Target, holo-[acyl-carrier-protein] synthase from Bacillales: MIYGIGTDLVELKRFQSIDLQRFALRICTKEEIERLPHHPTRFLESLAGRFAAKEAFSKACGTGIGAKLGWLDIEILPNQDGKPVLQIAKQAKMRLFPGKEVHAHVSITHTESYAMAMVVLEEIHNHS

Starting minibinder: SGDPAYDASFRYVLHSLVYTDDGDEDLREDVQSLLDSTEDLDEVRAYRAEFERFAAENGLSPELVKLIRKVFERKLQ

The two are predicted to dock like this:
Amino acid sequence: MIYGIGTDLVELKRFQSIDLQRFALRICTKEEIERLPHHPTRFLESLAGRFAAKEAFSKACGTGIGAKLGWLDIEILPNQDGKPVLQIAKQAKMRLFPGKEVHAHVSITHTESYAMAMVVLEEIHNHS
Amino acid sequence: SGDPAYDASFRYVLHSLVYTDDGDEDLREDVQSLLDSTEDLDEVRAYRAEFERFAAENGLSPELVKLIRKVFERKLQ
């Protein structure tokens, strides 16, 4: 069953005046930072995509990023095929989805000017 | 335009306020940089209005709110 859906669209040029290293440290886990591209253009594109994905997740939950859900509660790492997989910190999951099993699905795309993400939340109804 | 919902850099800076303390000079620099890159003062006023709403909804500390208000005041004078 679909529990929620969220999208976010990000214009890359809006980040030209932002300290990108500080941006990375604020929105990415240590594991995510280790996987960021080294090339400056790809670095910004990757960060913008992750920002869009985490914002989209927060919209799918209905909370937005704020006191109930932070960027570091959300981790997006590639699987063996390079597909982004979204994981939620255990304490945040318990806060957001008490008594429910919810799986997040994410897709991220970008052009040279924009990044976009879509998140679908799936509630699992497997009664034992 | 002047709609804060469409400015990802403003959303980034605004949402960062939840996870930083009152004395964070980097936070002040980020707000300052955003406002310095914003020439339209009506847009700056829209950002201030959204900041006040967000701060109230998320219970930001009064000391942090006071700090950020000073940055807006400087830009708007």

All structures and binding outcomes here were computed, and none was checked by experiment.

## Design 1: Thr38→Leu

Thr38, in a binder loop, had no steady contact with the target. With leucine there, predicted affinity seemed higher than that of the starting design. Leu38 only grazed target Arg14. Elsewhere, binder Tyr19 gained contact with target Ile65 and binder Asp30 with target Ile18, while some hydrogen bonds to the target backbone disappeared, so the benefit may have been indirect. This became the parent, the best design so far and the base for further substitutions.

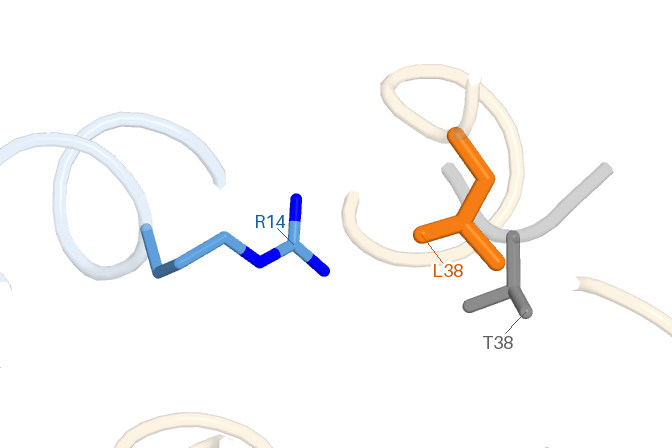
Thr38→Leu near target Arg14, with the old side chain gray, the new one orange and target residues blue. Each close-up shows one of several predicted models, with close polar atoms joined by dashes; the text goes by what most predictions agree on, which may be fewer bonds.

## Design 2: Tyr12→Phe

Tyr12, in the binder's first helix, lay against target Ile18, Phe23, Arg26, Ile27, Phe51 and Trp71 and hydrogen-bonded to Arg26. The phenylalanine variant was predicted to bind far more loosely than the parent and was dropped. It could not be placed reliably on the target. Phenylalanine keeps the ring but lacks the hydroxyl, suggesting that this largely hydrophobic site also needed the hydrogen bond.

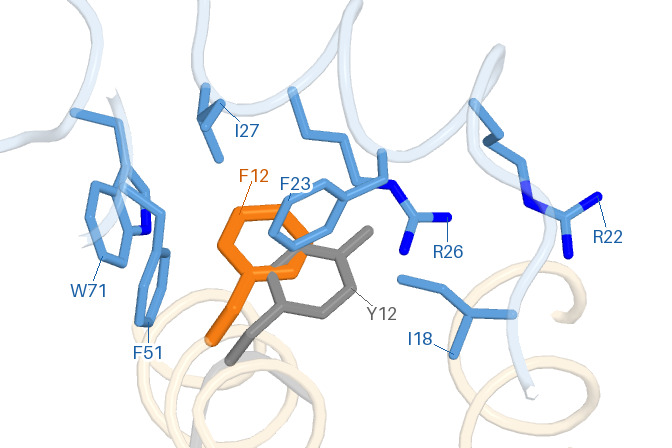
Tyr12→Phe among target Ile18, Phe23, Arg26, Ile27, Phe51 and Trp71.

## Design 3: Ala8→Pro and Val18→Ala

In the first helix, Ala8 touched target Val10 and Phe15, while Val18 had no consistent partner. Predicted affinity improved, and this design became the parent. Pro8 kept alanine's contacts and added target Arg14 and Phe51; Ala18 brushed target Ile65, Gly66 and Ala67. Binder Ser16 also gained a hydrogen bond to target Trp71. Proline is well tolerated at the start of a helix and may have filled the hydrophobic patch better, though neither substitution was tested separately.

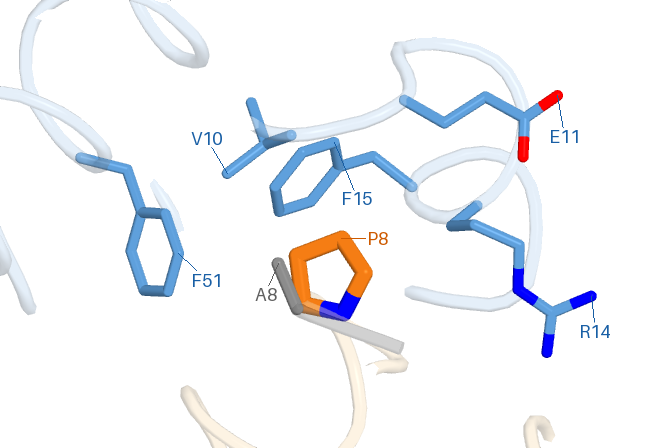
Ala8→Pro beside target Val10, Arg14, Phe15 and Phe51.

## Design 4: Asp26→Glu and Leu38→Glu

Asp26, in the binder's second helix, rested against target Arg22, and Leu38 skimmed target Arg14. In the prediction, this variant bound much less tightly, and it was set aside. No dependable binding position emerged. Acids near arginines look attractive, but charge evidently was not enough; either the longer side chain at 26 or the loss of leucine could have been responsible.

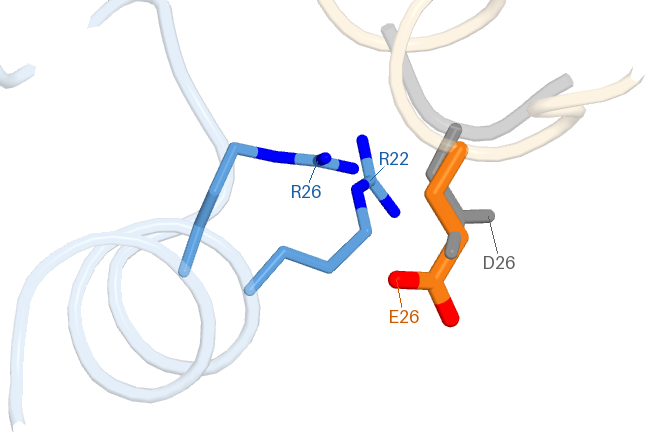
Asp26→Glu near target Arg22 and Arg26, with the variant laid onto the parent's pose.

## Design 5: Pro8→Ile and Tyr12→Phe

Pro8 nestled against target Val10, Arg14, Phe15 and Phe51, and Tyr12 joined hydrophobic contacts with its hydrogen bond to target Arg26. The takeaway was that predicted binding deteriorated sharply, so the parent stayed. The modelled complex was uncertain. Tyr12→Phe had already done comparable damage alone, so little could be learned about isoleucine at 8.

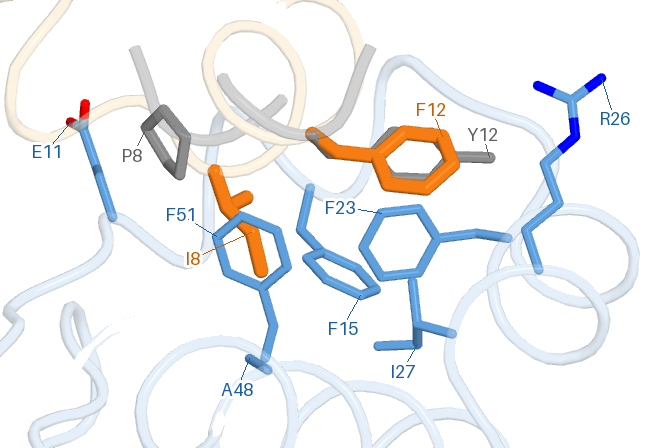
Pro8→Ile and Tyr12→Phe near target Phe15, Phe23, Arg26 and Phe51.

## Design 6: Leu34→Trp

Leu34, in the second helix, made only glancing contact with target Ser17. On its own, tryptophan appeared to strongly disfavor predicted binding and was not kept. The binder's placement became unclear. The large ring may have crowded the interface edge or disturbed the binder's own packing.

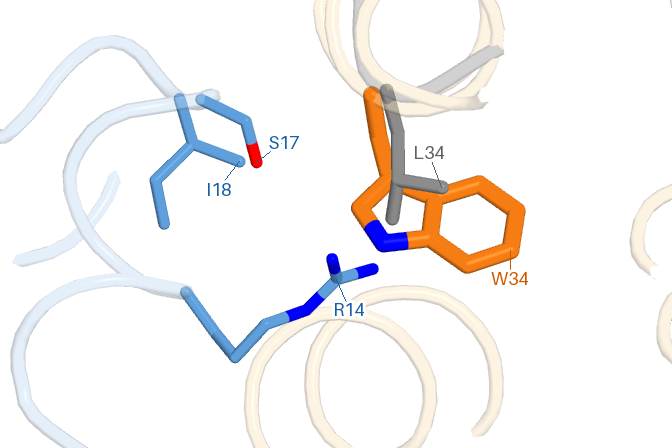
Leu34→Trp near target Arg14, Ser17 and Ile18.

## Design 7: Asp30→Glu and Ser33→Glu

In the same helix, Asp30 touched target Ile18 and formed a salt bridge with target Arg22, while Ser33 lightly met target Ser17. The variant's computed affinity seemed far below the parent's, and it was discarded. No trustworthy pose was found. Glutamate preserves aspartate's charge but reaches farther, so altered salt-bridge geometry was one possibility, and added bulk and charge at 33 another.

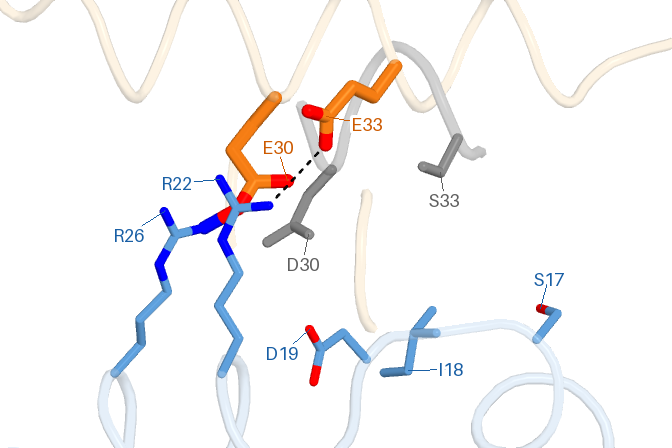
Asp30→Glu and Ser33→Glu near target Ser17, Ile18 and Arg22.

## Design 8: Ser1→Asn and Arg11→Lys

Ser1, at the binder's tip, grazed target Arg14. Arg11, in the first helix, formed salt bridges with target Asp8 and Glu55 and leaned on Phe51, despite the like charge of target Lys59 nearby. This pair gave a much looser predicted binder and was abandoned. Its docking was unresolved. Lysine lacks the broad guanidinium group that lets arginine span acids, a plausible cause, although Asn1 could have contributed.

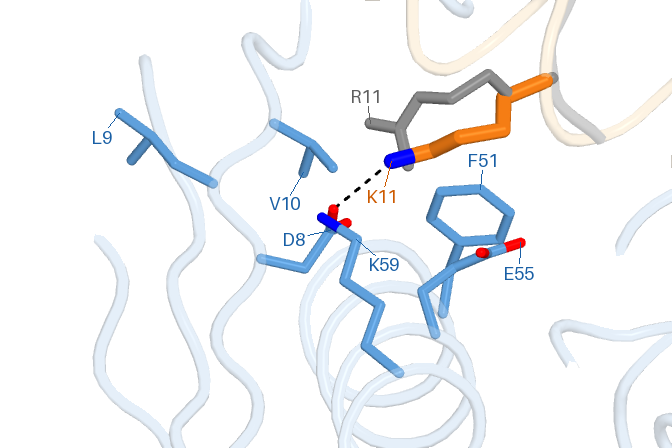
Arg11→Lys near target Asp8, Phe51, Glu55 and Lys59.

## Design 9: Asp7→Phe and Glu29→Asp

Asp7, in the loop before the first helix, formed a salt bridge with target Arg14, and binder Glu29 formed one with target Arg22. Predicted affinity was greatly reduced, and the parent was retained. No convincing complex was obtained. One substitution put a bulky ring in place of an acid and the other shortened an acid's reach; their effects could not be separated.

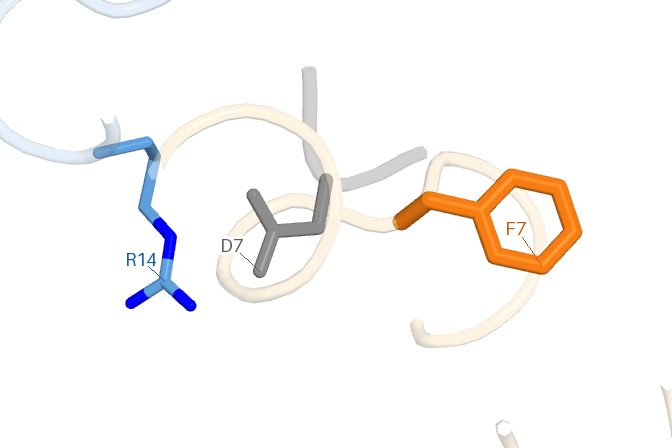
Asp7→Phe beside target Arg14, with the variant laid onto the parent's pose.

## Design 10: Ser16→Gly

Ser16, in the first helix, hydrogen-bonded to target Trp71. Taken alone, the glycine variant was expected to bind far less tightly, and it went no further. Its position on the target was ill defined. Glycine has no hydroxyl and tends to destabilize helices, so it may have cost both the bond and the helix's firmness.

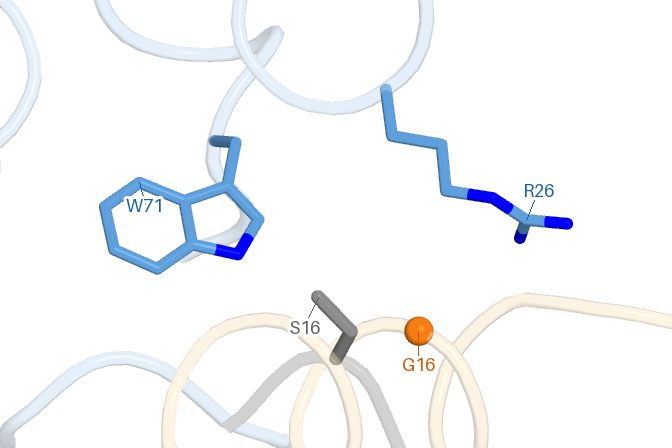
Ser16→Gly near target Arg26 and Trp71.

## Design 11: Arg11→Val

Binder Arg11 linked target Asp8 and Glu55 while lying against Phe51. Modelled binding deteriorated severely with valine, leaving the parent in place. The variant found no clear seat on the target. This single substitution showed that position 11 mattered in itself, probably because a short, uncharged side chain cannot satisfy the acids. Together with the lysine design, it pointed to arginine's shape as well as its charge.

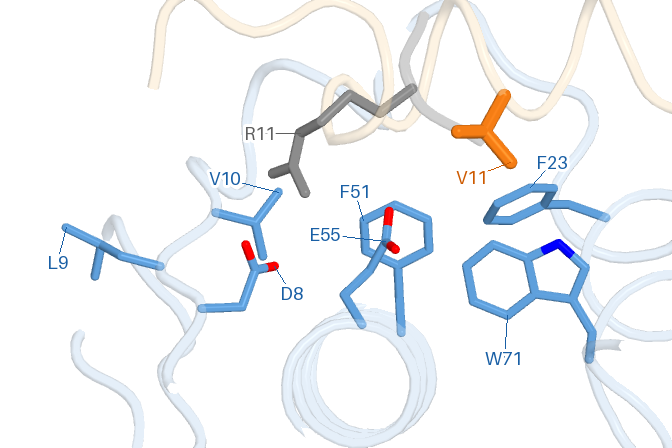
Arg11→Val near target Asp8, Phe51 and Glu55.

## Design 12: Phe10→Val and Ser16→Gly

Phe10, in the first helix, had no lasting target contact, whereas Ser16 bonded to target Trp71. Together, the substitutions appeared highly unfavorable to predicted binding and were rejected. The pose was again unreliable. Gly16 was sufficient to explain this, leaving the effect of Val10 unknown.

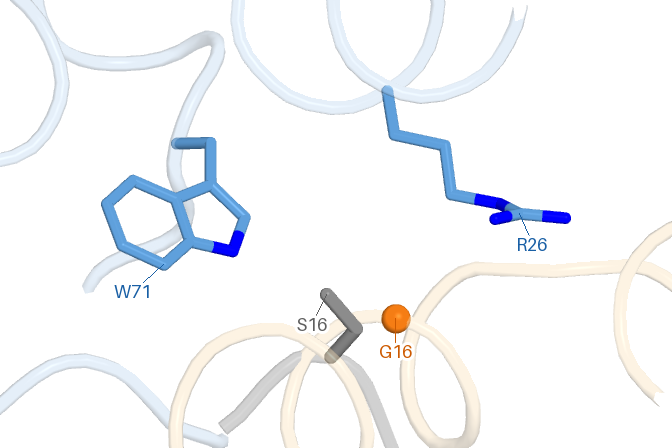
Ser16→Gly, from the paired variant, near target Arg26 and Trp71.

## Design 13: Asp30→Glu and Leu38→His

Binder Asp30 engaged target Ile18 and Arg22, and Leu38 sat at the fringe by target Arg14. Predicted affinity seemed much lower than the parent's, so neither substitution was adopted. The complex could not be modelled with assurance. Glu30 had now appeared in two poor designs, but so had replacement of Leu38, and neither was isolated.

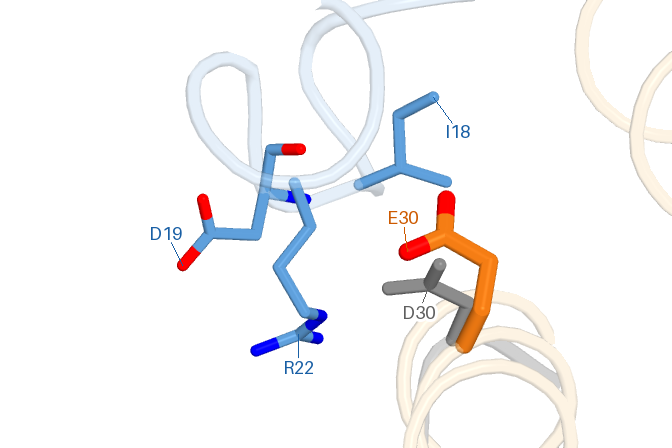
Asp30→Glu near target Ile18, Asp19 and Arg22, with the variant laid onto the parent's pose.

## Design 14: Asp26→Tyr and Asp30→Gln

Both binder aspartates faced target Arg22, Asp26 by close contact and Asp30 through a salt bridge. The resulting binder was predicted to be far looser and was not carried forward. Its orientation was doubtful. Removing both charges probably weakened attraction to target Arg22 and Arg26, although the larger side chains may also have fitted badly.

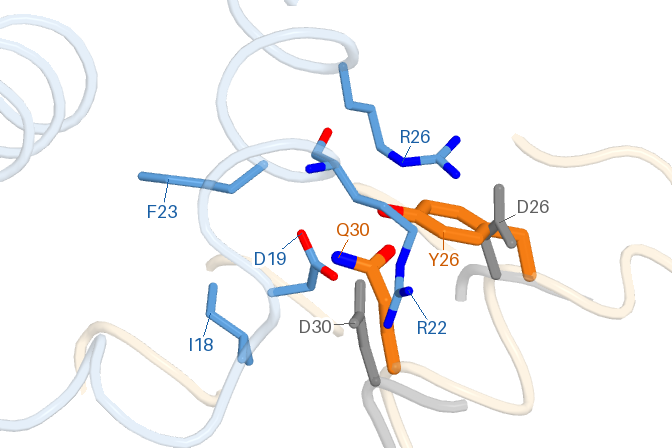
Asp26→Tyr and Asp30→Gln near target Ile18, Arg22 and Arg26, with the variant laid onto the parent's pose.

## Design 15: Arg11→Ala and Leu34→Tyr

Binder Arg11 paired with target Asp8 and Glu55, while Leu34 just reached target Ser17. Computed affinity fell steeply, and the parent stood. No credible pose resulted. Each substitution echoed one that had been damaging alone, a small uncharged residue at 11 and a large aromatic at 34, so either might have sufficed.

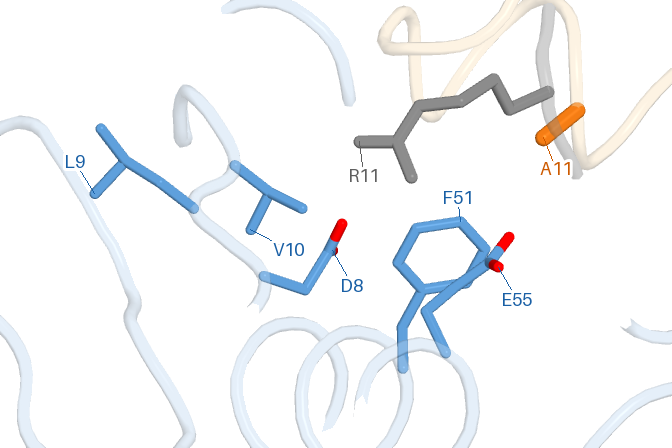
Arg11→Ala near target Asp8, Phe51 and Glu55.

## Design 16: Asp7→Asn and Ser9→Ile

Binder Asp7 held its salt bridge to target Arg14. Ser9, in the first helix, hydrogen-bonded to that arginine's backbone and touched target Phe15. The predictions suggested tighter binding, and this design became the parent. Asn7 lay against Arg14 without a salt bridge, and Ile9 contacted target Arg14, Phe15 and Ile18. Binder Ser1 gained a backbone hydrogen bond to Arg14 while binder Tyr47 lost its bond there, and binder Ser33 met Ile18. Broader hydrophobic contact may have outweighed the lost polar bonds, though the credit belonged to the pair.

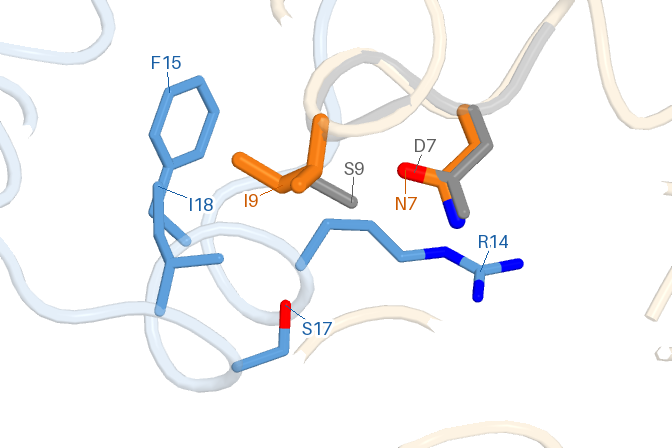
Asp7→Asn and Ser9→Ile beside target Arg14, Phe15 and Ile18.

## Design 17: Leu27→Ile

Leu27, in the second helix, rested on target Arg26. Isoleucine caused a large drop in predicted binding and was not retained. Ile27 still touched Arg26, and only the distant bond from binder Ser1 to target Arg14 was lost, so the contacts did not explain the size of the drop. Isoleucine's branching near the backbone may have suited the helix less well.

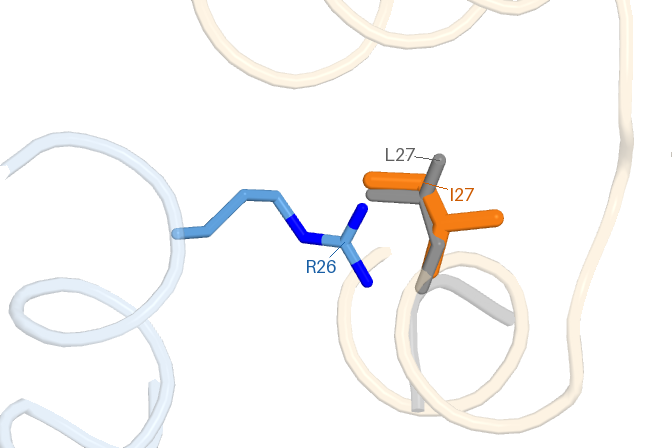
Leu27→Ile beside target Arg26.

## The final design and the target's preferences

Design 16 was best overall, carrying Asp7→Asn, Ala8→Pro, Ser9→Ile, Val18→Ala and Thr38→Leu. It was predicted to bind far better than the start, with a confidently modelled interface.

Final sequence: SGDPAYNPIFRYVLHSLAYTDDGDEDLREDVQSLLDSLEDLDEVRAYRAEFERFAAENGLSPELVKLIRKVFERKLQ

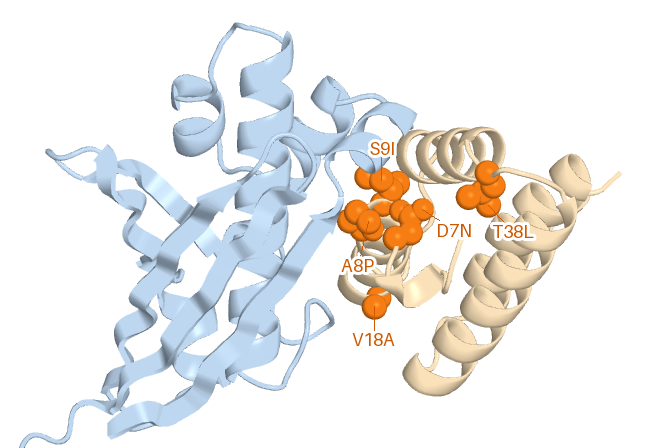
The final complex, with the target pale blue, the binder pale orange and side chains that differ from the start as orange spheres.

The predictions favored a first helix with nonpolar Pro8 and Ile9 against target Val10, Phe15, Ile18 and Phe51, although each arrived with another substitution. Single substitutions gave firmer support for arginine at 11, bridging target Asp8 and Glu55; tyrosine at 12, combining a ring with a hydrogen bond to target Arg26; and serine at 16, bonding to target Trp71. Binder His15, bonded to target Glu55, and Tyr19, against the target loop around Gly66, extended the interface but were never varied.

Facing target Arg22 and Arg26, the favored binder kept acidic Asp24, Asp26, Glu29 and Asp30, though none was tested alone. The salt bridge from position 7 was dispensable, at least alongside Ile9, and leucine was preferred at 27, 34 and 38. The predictions argued against glycine at 16, large aromatics at 34 and assuming that conservative substitutions are safe: Tyr12→Phe and Leu27→Ile were each very costly by themselves.